# Minibinder contacts with a DUF5615 domain-containing protein

Target, a DUF5615 domain-containing protein from Chromatiales: MKVLCDVHMPYRLVNQRRERGVDATHVNRILDGSETKDSEVAAFADANAMVLISKDRDFRDSHFLSGTPARLLRVTLGNLSNTALLALFEEHWDALACALAESPRYVELDSGGVIVFETTAHRTSW

Starting minibinder, 68 residues: MELKRYKNKNIVILIFKEKERALIFDFKTKKVIEYLVKDGKIEPLKEKEFKGKGEEEAFKYAEEYFNQ

Backbone model:
Amino acid sequence: MKVLCDVHMPYRLVNQRRERGVDATHVNRILDGSETKDSEVAAFADANAMVLISKDRDFRDSHFLSGTPARLLRVTLGNLSNTALLALFEEHWDALACALAESPRYVELDSGGVIVFETTAHRTSW
Amino acid sequence: MELKRYKNKNIVILIFKEKERALIFDFKTKKVIEYLVKDGKIEPLKEKEFKGKGEEEAFKYAEEYFNQ
């Protein structure tokens, strides 16, 4: 599985995942680095079959409305220490990787664990 | 209008293609966000508190919002 960590994810997370054999990249290492527009980050992730990892609600809403990024993991916890964040990823990675093996997929990680979102969308006319 | 719901979080999405707009209602965070949706791109326009708890209240909000 390939993952792209956005600007707000610590390098320690990228390194932790690489040590576990994950193909992990930080957004600072692609395109315009930290100056890369959100739309360009999402497009890069999709073009390279990456799961985007972010805290940002804007990526969630882009996934909902535009389908980009196609696979998104959102960390919804507030001000976690890097140590606590790494511990959560260590604990839940197998569940996260399993859920994010499918595309499209939106997953949240919080202190209670992994939340997989499944749509029951309908079309209606007004 | 196109409606989407998400199972594990009470998110309602109303898409108004003819107006190039979408509303996303998040009942946990109590927010409604209006988006411009054009040519596959989105832009947030307005964000407000929304204390409604379900689809019916989201529809009522949207009706009042767009019908003036």
């Amino acid at each position: 599985m390939k993952v792209l960590c956005d600007v707000h994810m610590p390098y320690r997370l990228v390194n932790q995942r690489r040590e576990r054999g994950v193909d992990a990249t930080h957004v600072n290492r692609i395109l315009d680095g930290s100056e890369t527009k959100d739309s360009e980050v999402a497009a890069f992730a999709d073009a390279n079959a990456m799961v985007l990892i972010s805290k940002d609600r804007d990526f969630r809403d882009s996934h909902f409305l535009s389908g980009t990024p196609a696979r998104l993991l959102r960390v919804t916890l507030g001000n976690l220490s890097n140590t606590a964040l790494l511990a959560l990823f260590e604990e839940h990675w197998d569940a996260l990787a399993c859920a994010l093996a499918e595309s499209p997929r939106y997953v949240e990680l919080d202190s209670g664990g992994v939340i997989v979102f499944e749509t029951t969308a309908h079309r209606t006319s007004w | 209008m196109e409606l989407k719901r998400y199972k594990n979080k009470n998110i309602v999405i109303l898409i108004f293609k003819e107006k190039e707009r979408a509303l996303i209602f998040d009942f946990k965070t109590k927010k409604v966000i209006e988006y411009l949706v054009k040519d596959g791109k989105i832009e947030p326009l307005k964000e407000k508190e929304f204390k409604g708890k379900g689809e019916e209240e989201a529809f009522k909000y949207a009706e009042e919002y767009f019908n003036q």

The site has two parts. The target's C-terminal strand pairs with binder strand 1, while a helical patch bearing target R57, R60, D61, F64 and L65 meets the face of the binder's sheet. All structures here are modelled, so every effect on binding is a prediction rather than a measurement.

Mutations are always in the binder. Each design is built from and compared with the reference, the best design up to that point.

## The sheet face and the helical patch

Design 1 combines L3I, Y35F, I42K and F59L, and ranks lower than the start. F35 still lies against target D61 and L65 but lacks the hydroxyl that hydrogen-bonded to D61. K42 puts a charge beside target L65, I3 adds packing along the target strand, and L59, like F59, only grazes target W126. The lost hydrogen bond is one plausible cost.

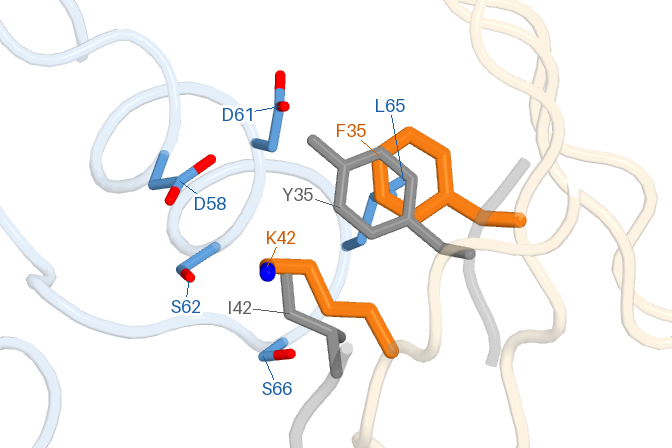
I42K and Y35F near target D61, S62 and L65, with old side chains gray, new ones orange and target residues blue. Dashes in these pictures mark polar contacts in a single prediction; only those that persist from model to model count as bonds in the text.

Design 2, with N8D and Y35L, is predicted to impair binding severely. Binder N8 and Y35 hydrogen-bond to the target's V116 backbone and D61 side chain, and neither replacement can donate a side-chain hydrogen bond. That may matter, though the model finds no reliable binding arrangement to inspect.

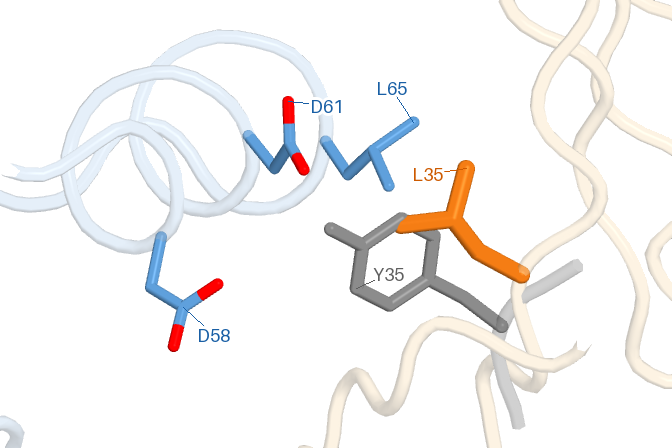
Y35L beside target D58, D61 and L65.

E47D alone, in design 3, leaves the ranking essentially unchanged. The shorter acid on strand 5 keeps the salt bridge to target R57, suggesting some latitude in length. The reference retains E47.

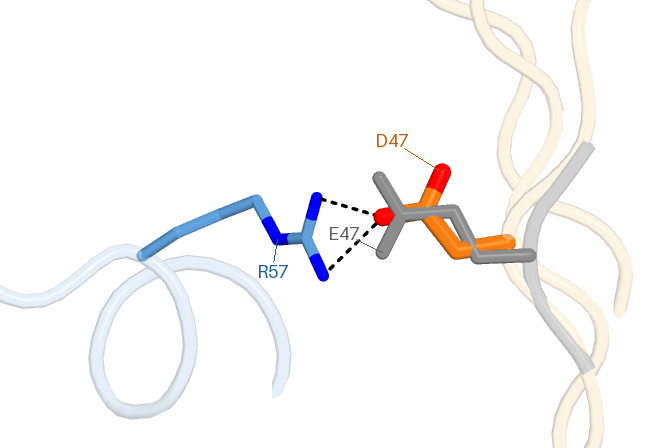
E47D and target R57.

Design 4 carries I11L, I15F, A22M and D26E, and ranks far lower. In the reference, binder I11 touches target F64, I15 and A22 meet target L65, and D26 pairs with target R60. Two larger side chains around L65 could crowd the interface, but the mutant's placement is too uncertain to tell.

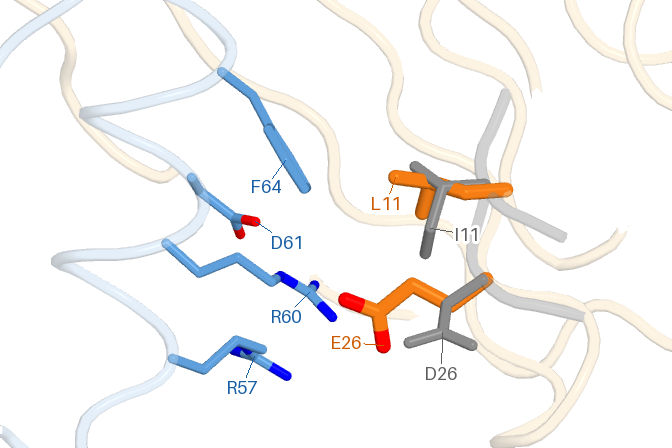
I11L and D26E, overlaid on the reference pose, near target R57, R60, D61 and F64.

## Target W126 and the paired strands

With L3R, I24T, F59L and E63I, design 5 falls far below the reference and docks unreliably. R3 brings a charge to the pairing strand, T24 offers less nonpolar surface where I24 covers target L65, and positions 59 and 63 both change near target W126. Their effects cannot be separated.

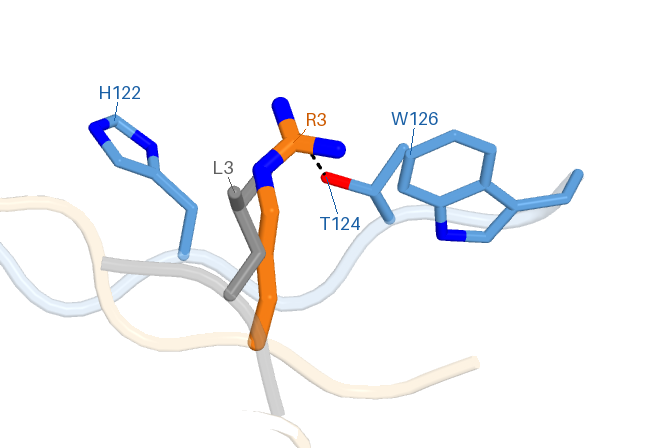
L3R alongside target H122, T124 and W126.

Design 6 has the single mutation E63K, which is predicted to improve binding and is carried forward. This helix residue rests against target W126 before and after. Lysine's long, positively charged side chain may suit the indole ring better than a carboxylate does, though the contacts do not establish why.

In this new reference, the strand pairing sits two residues further along the target. Binder M1, L3 and R5 pair with target W126, T124 and H122, where they began with T124, H122 and T120.

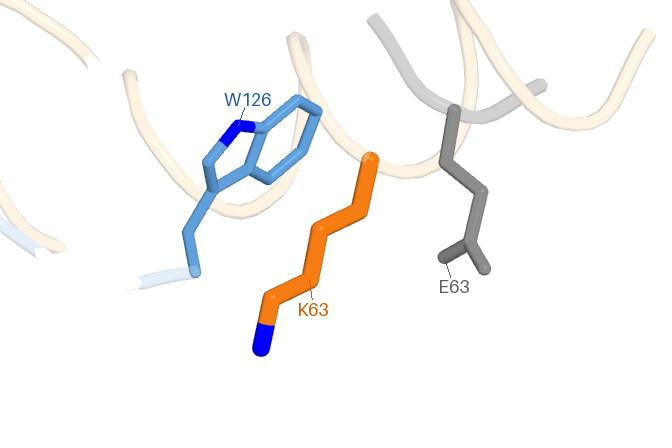
E63K next to target W126.

Design 7 introduces E2K, R5Q, N8P and N10S, and ranks much lower. The binder shifts: position 5 loses its backbone bond to target H122, K2 has no lasting contact, and P8 and S10 merely brush target F117. Binder M1 also leaves target W126. Proline lacks a backbone NH and could distort the end of strand 1, though it is not tested alone.

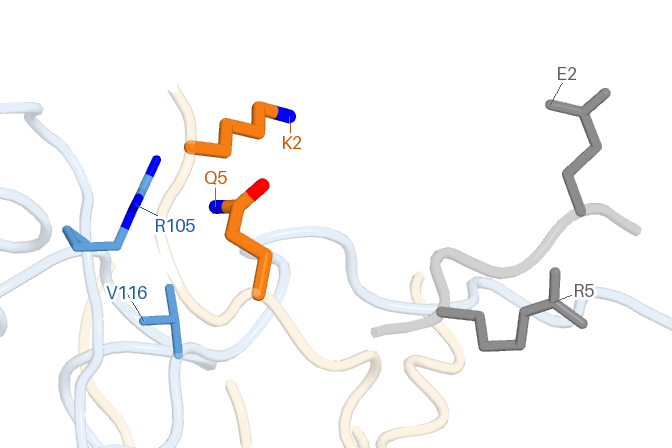
R5Q and E2K with target R105 and V116, the old binder overlaid on the new pose.

M1W, L3A, I13R and I33D together, in design 8, are predicted to impair binding greatly. No dependable complex emerges. W1 adds bulk at target W126, A3 trims a side chain that touches the same ring, and R13 and D33 replace nonpolar contacts with target F64 and R57. Arginine against F64 seems a poor match, but any of these could contribute.

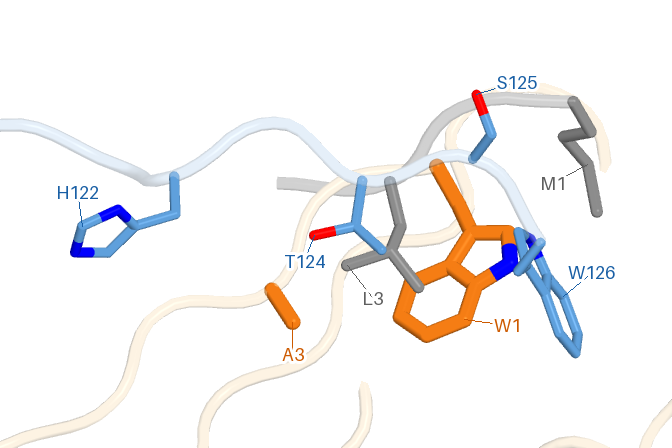
M1W and L3A, overlaid on the reference pose, beside target H122, T124, S125 and W126.

Design 9 pairs R5M with K41E and ranks higher, becoming the reference. M5 preserves both the backbone bond and the packing at target H122, and binder K7 now touches that histidine too. E41 only skims target S66. A neutral side chain may suit H122, or the reduced positive charge may help; the contacts change too little to decide.

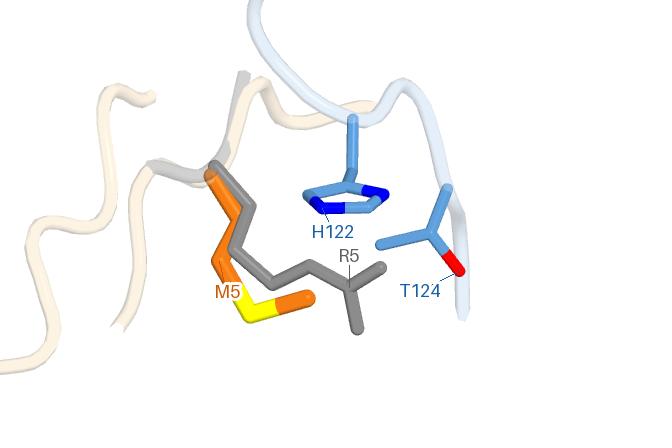
R5M near target H122 and T124.

## Strand 1 and the contacts at target R57

Design 10, containing K4L, F16L, E41F and E47T, ranks far lower. L4 removes a like-charge encounter with target R123, L16 still touches target W126, and F41 makes no stable contact. T47 loses the salt bridge to target R57, while binder M1 and L3 slip back to their original backbone partners. The last two changes may outweigh any relief of repulsion.

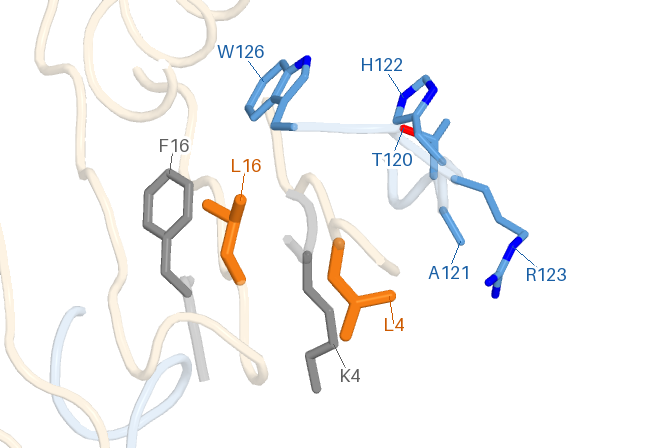
K4L and F16L with target T120 through R123 and W126.

In design 11, E2Q and I33V are predicted to impair binding. Q2 gains a hydrogen bond to target S125, but V33, one carbon shorter than isoleucine, hardly reaches target R57. Lost packing is a possible cause, as is removing an acid near the target's basic strand.

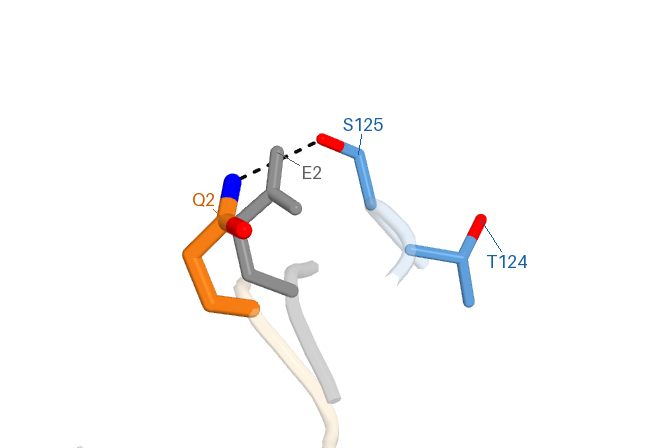
E2Q beside target T124 and S125.

Design 12 makes L3I, K7R, E47V and Q68K, and drops well below the reference, a large loss. R7 gains a backbone bond and a salt bridge with target E118, but I3 pairs with target H122 instead of T124, as in the starting alignment. V47 loses target R57, and K68 leaves target W126. The new ion pair apparently cannot compensate.

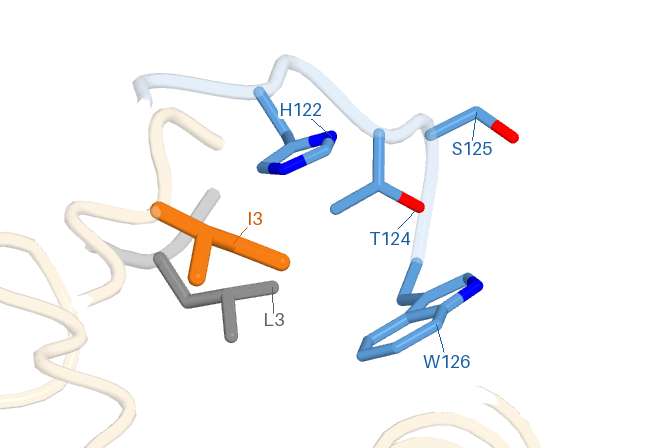
L3I with target H122, T124, S125 and W126.

Y6K, N8A, I11L and N67G give design 13, which is predicted to improve binding; all four are carried forward. K6 trades tyrosine's packing on target F64 for a hydrogen bond to that residue's backbone. A8 and L11 now both touch F64, while G67 stays clear of the target. Binder K7 gains a backbone bond to target T120, K9 settles against target I115 and F117, and K4 no longer sits by target R123. The gain may come from this closer fit as a whole. I11L, also present in design 4, is evidently acceptable in this setting.

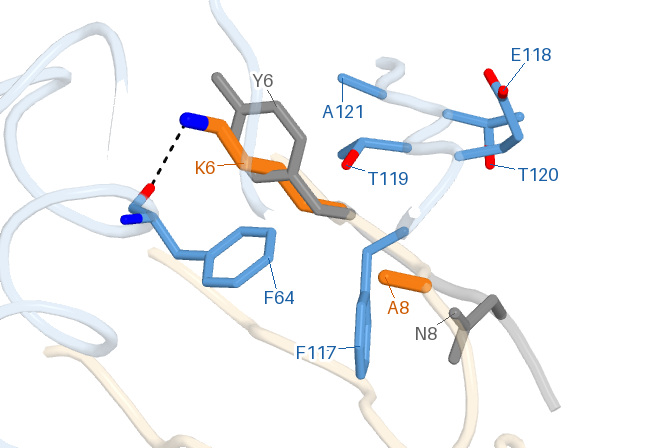
Y6K and N8A near target F64 and F117 through A121, the old binder overlaid on the new pose.

## Side chains around target F64, L65 and their neighbors

Design 14, with A8M and I24K, ranks far lower and has no trustworthy docked structure. Methionine may be too large where A8 fits against target F64 and F117. K24 could pair with target D61, but it also puts a charge where isoleucine covers target L65.

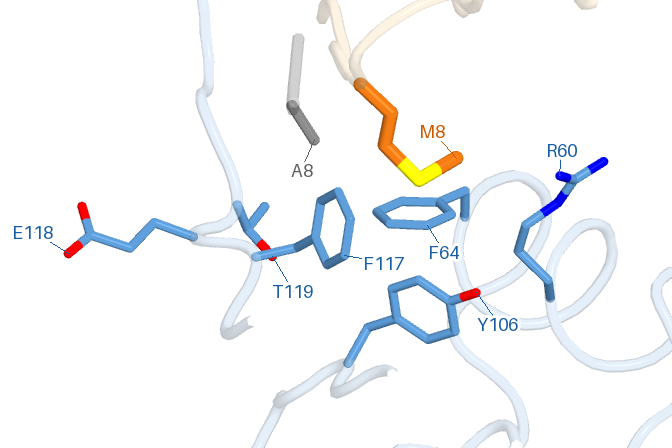
A8M among target R60, F64, Y106 and F117.

Design 15 tests E47G by itself, and it is predicted to impair binding. The salt bridge to target R57 disappears, and binder K6 loses its packing on target A121. Glycine may also loosen strand 5, but the pattern at position 47 points to charge: aspartate holds the ranking, whereas every design with a neutral residue there ranks lower.

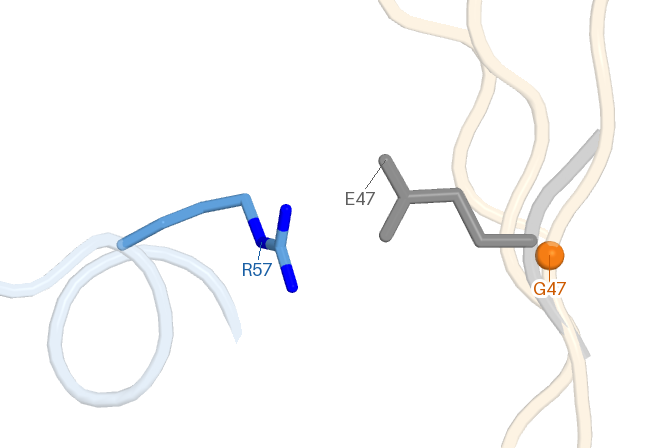
E47G and target R57.

I15F and A62V place design 16 below the reference. F15 still meets target L65 and V62 still meets target W126, but binder A22 loses its contact with L65, and K6 moves from target A121 to T119. The added bulk may displace neighbors, consistent with design 4, which also carries F15.

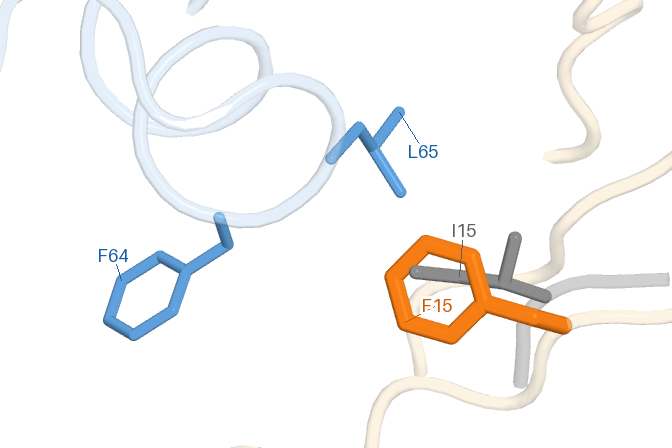
I15F near target F64 and L65.

Design 17 combines L3M and D26E, and is predicted to impair binding sharply. M3 keeps the backbone bond to target T124 but loses touch with S125. E26 keeps the salt bridge to target R60, and binder E2 gains one with target R123. However, binder K6, A8 and K9 lose packing on target A121, F64 and I115, respectively. Longer side chains may unsettle that fit, although these modest changes do not fully explain so large a drop.

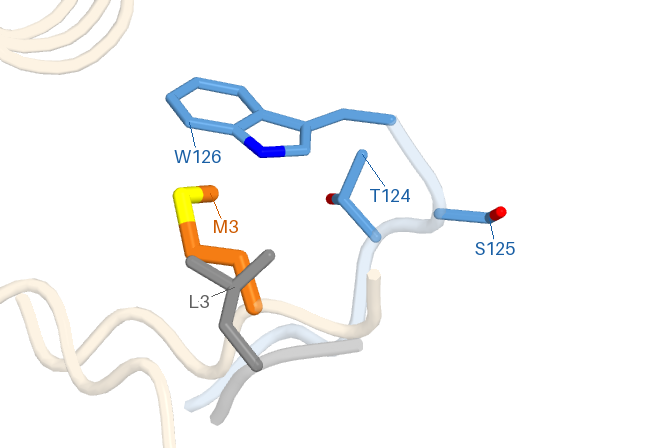
L3M alongside target T124, S125 and W126.

## The complete interface

Design 13 is the best overall. It carries R5M, Y6K, N8A, I11L, K41E, E63K and N67G, ranks far above the start, and has a confidently predicted interface.

Final minibinder: MELKMKKAKNLVILIFKEKERALIFDFKTKKVIEYLVKDGEIEPLKEKEFKGKGEEEAFKYAKEYFGQ

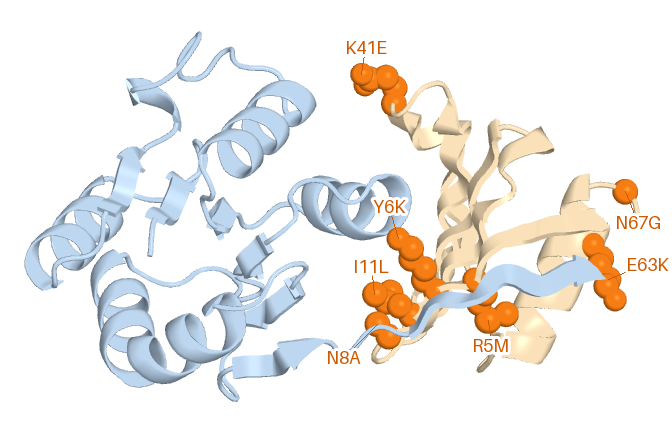
The final complex, with the target pale blue, the binder pale orange and side chains that differ from the start as orange spheres.

The predictions favor an edge strand whose positions 1, 3, 5 and 7 pair through the backbone with target W126, T124, H122 and T120. Leucine is preferred at 3, although its replacements always come with other mutations. Target W126 is surrounded by binder M1, L3, F16, A62, K63 and Q68, with lysine outranking glutamate at 63.

At the helical patch, the models favor small or aliphatic side chains: binder A8, L11 and I13 against target F64, and I15, A22, I24 and I42 against target L65. Polar partners border this core. Binder K6 bonds to the target F64 backbone, Y35 to target D61 and D26 to target R60, while an acid at 47 and isoleucine at 33 engage target R57.

The clearest change to avoid is losing the acid at 47. Combined mutations also argue, less directly, against extra bulk or charge facing target F64 and L65, removing the binder's Y35 hydroxyl, and disturbing the strand pairing, even in exchange for a new salt bridge.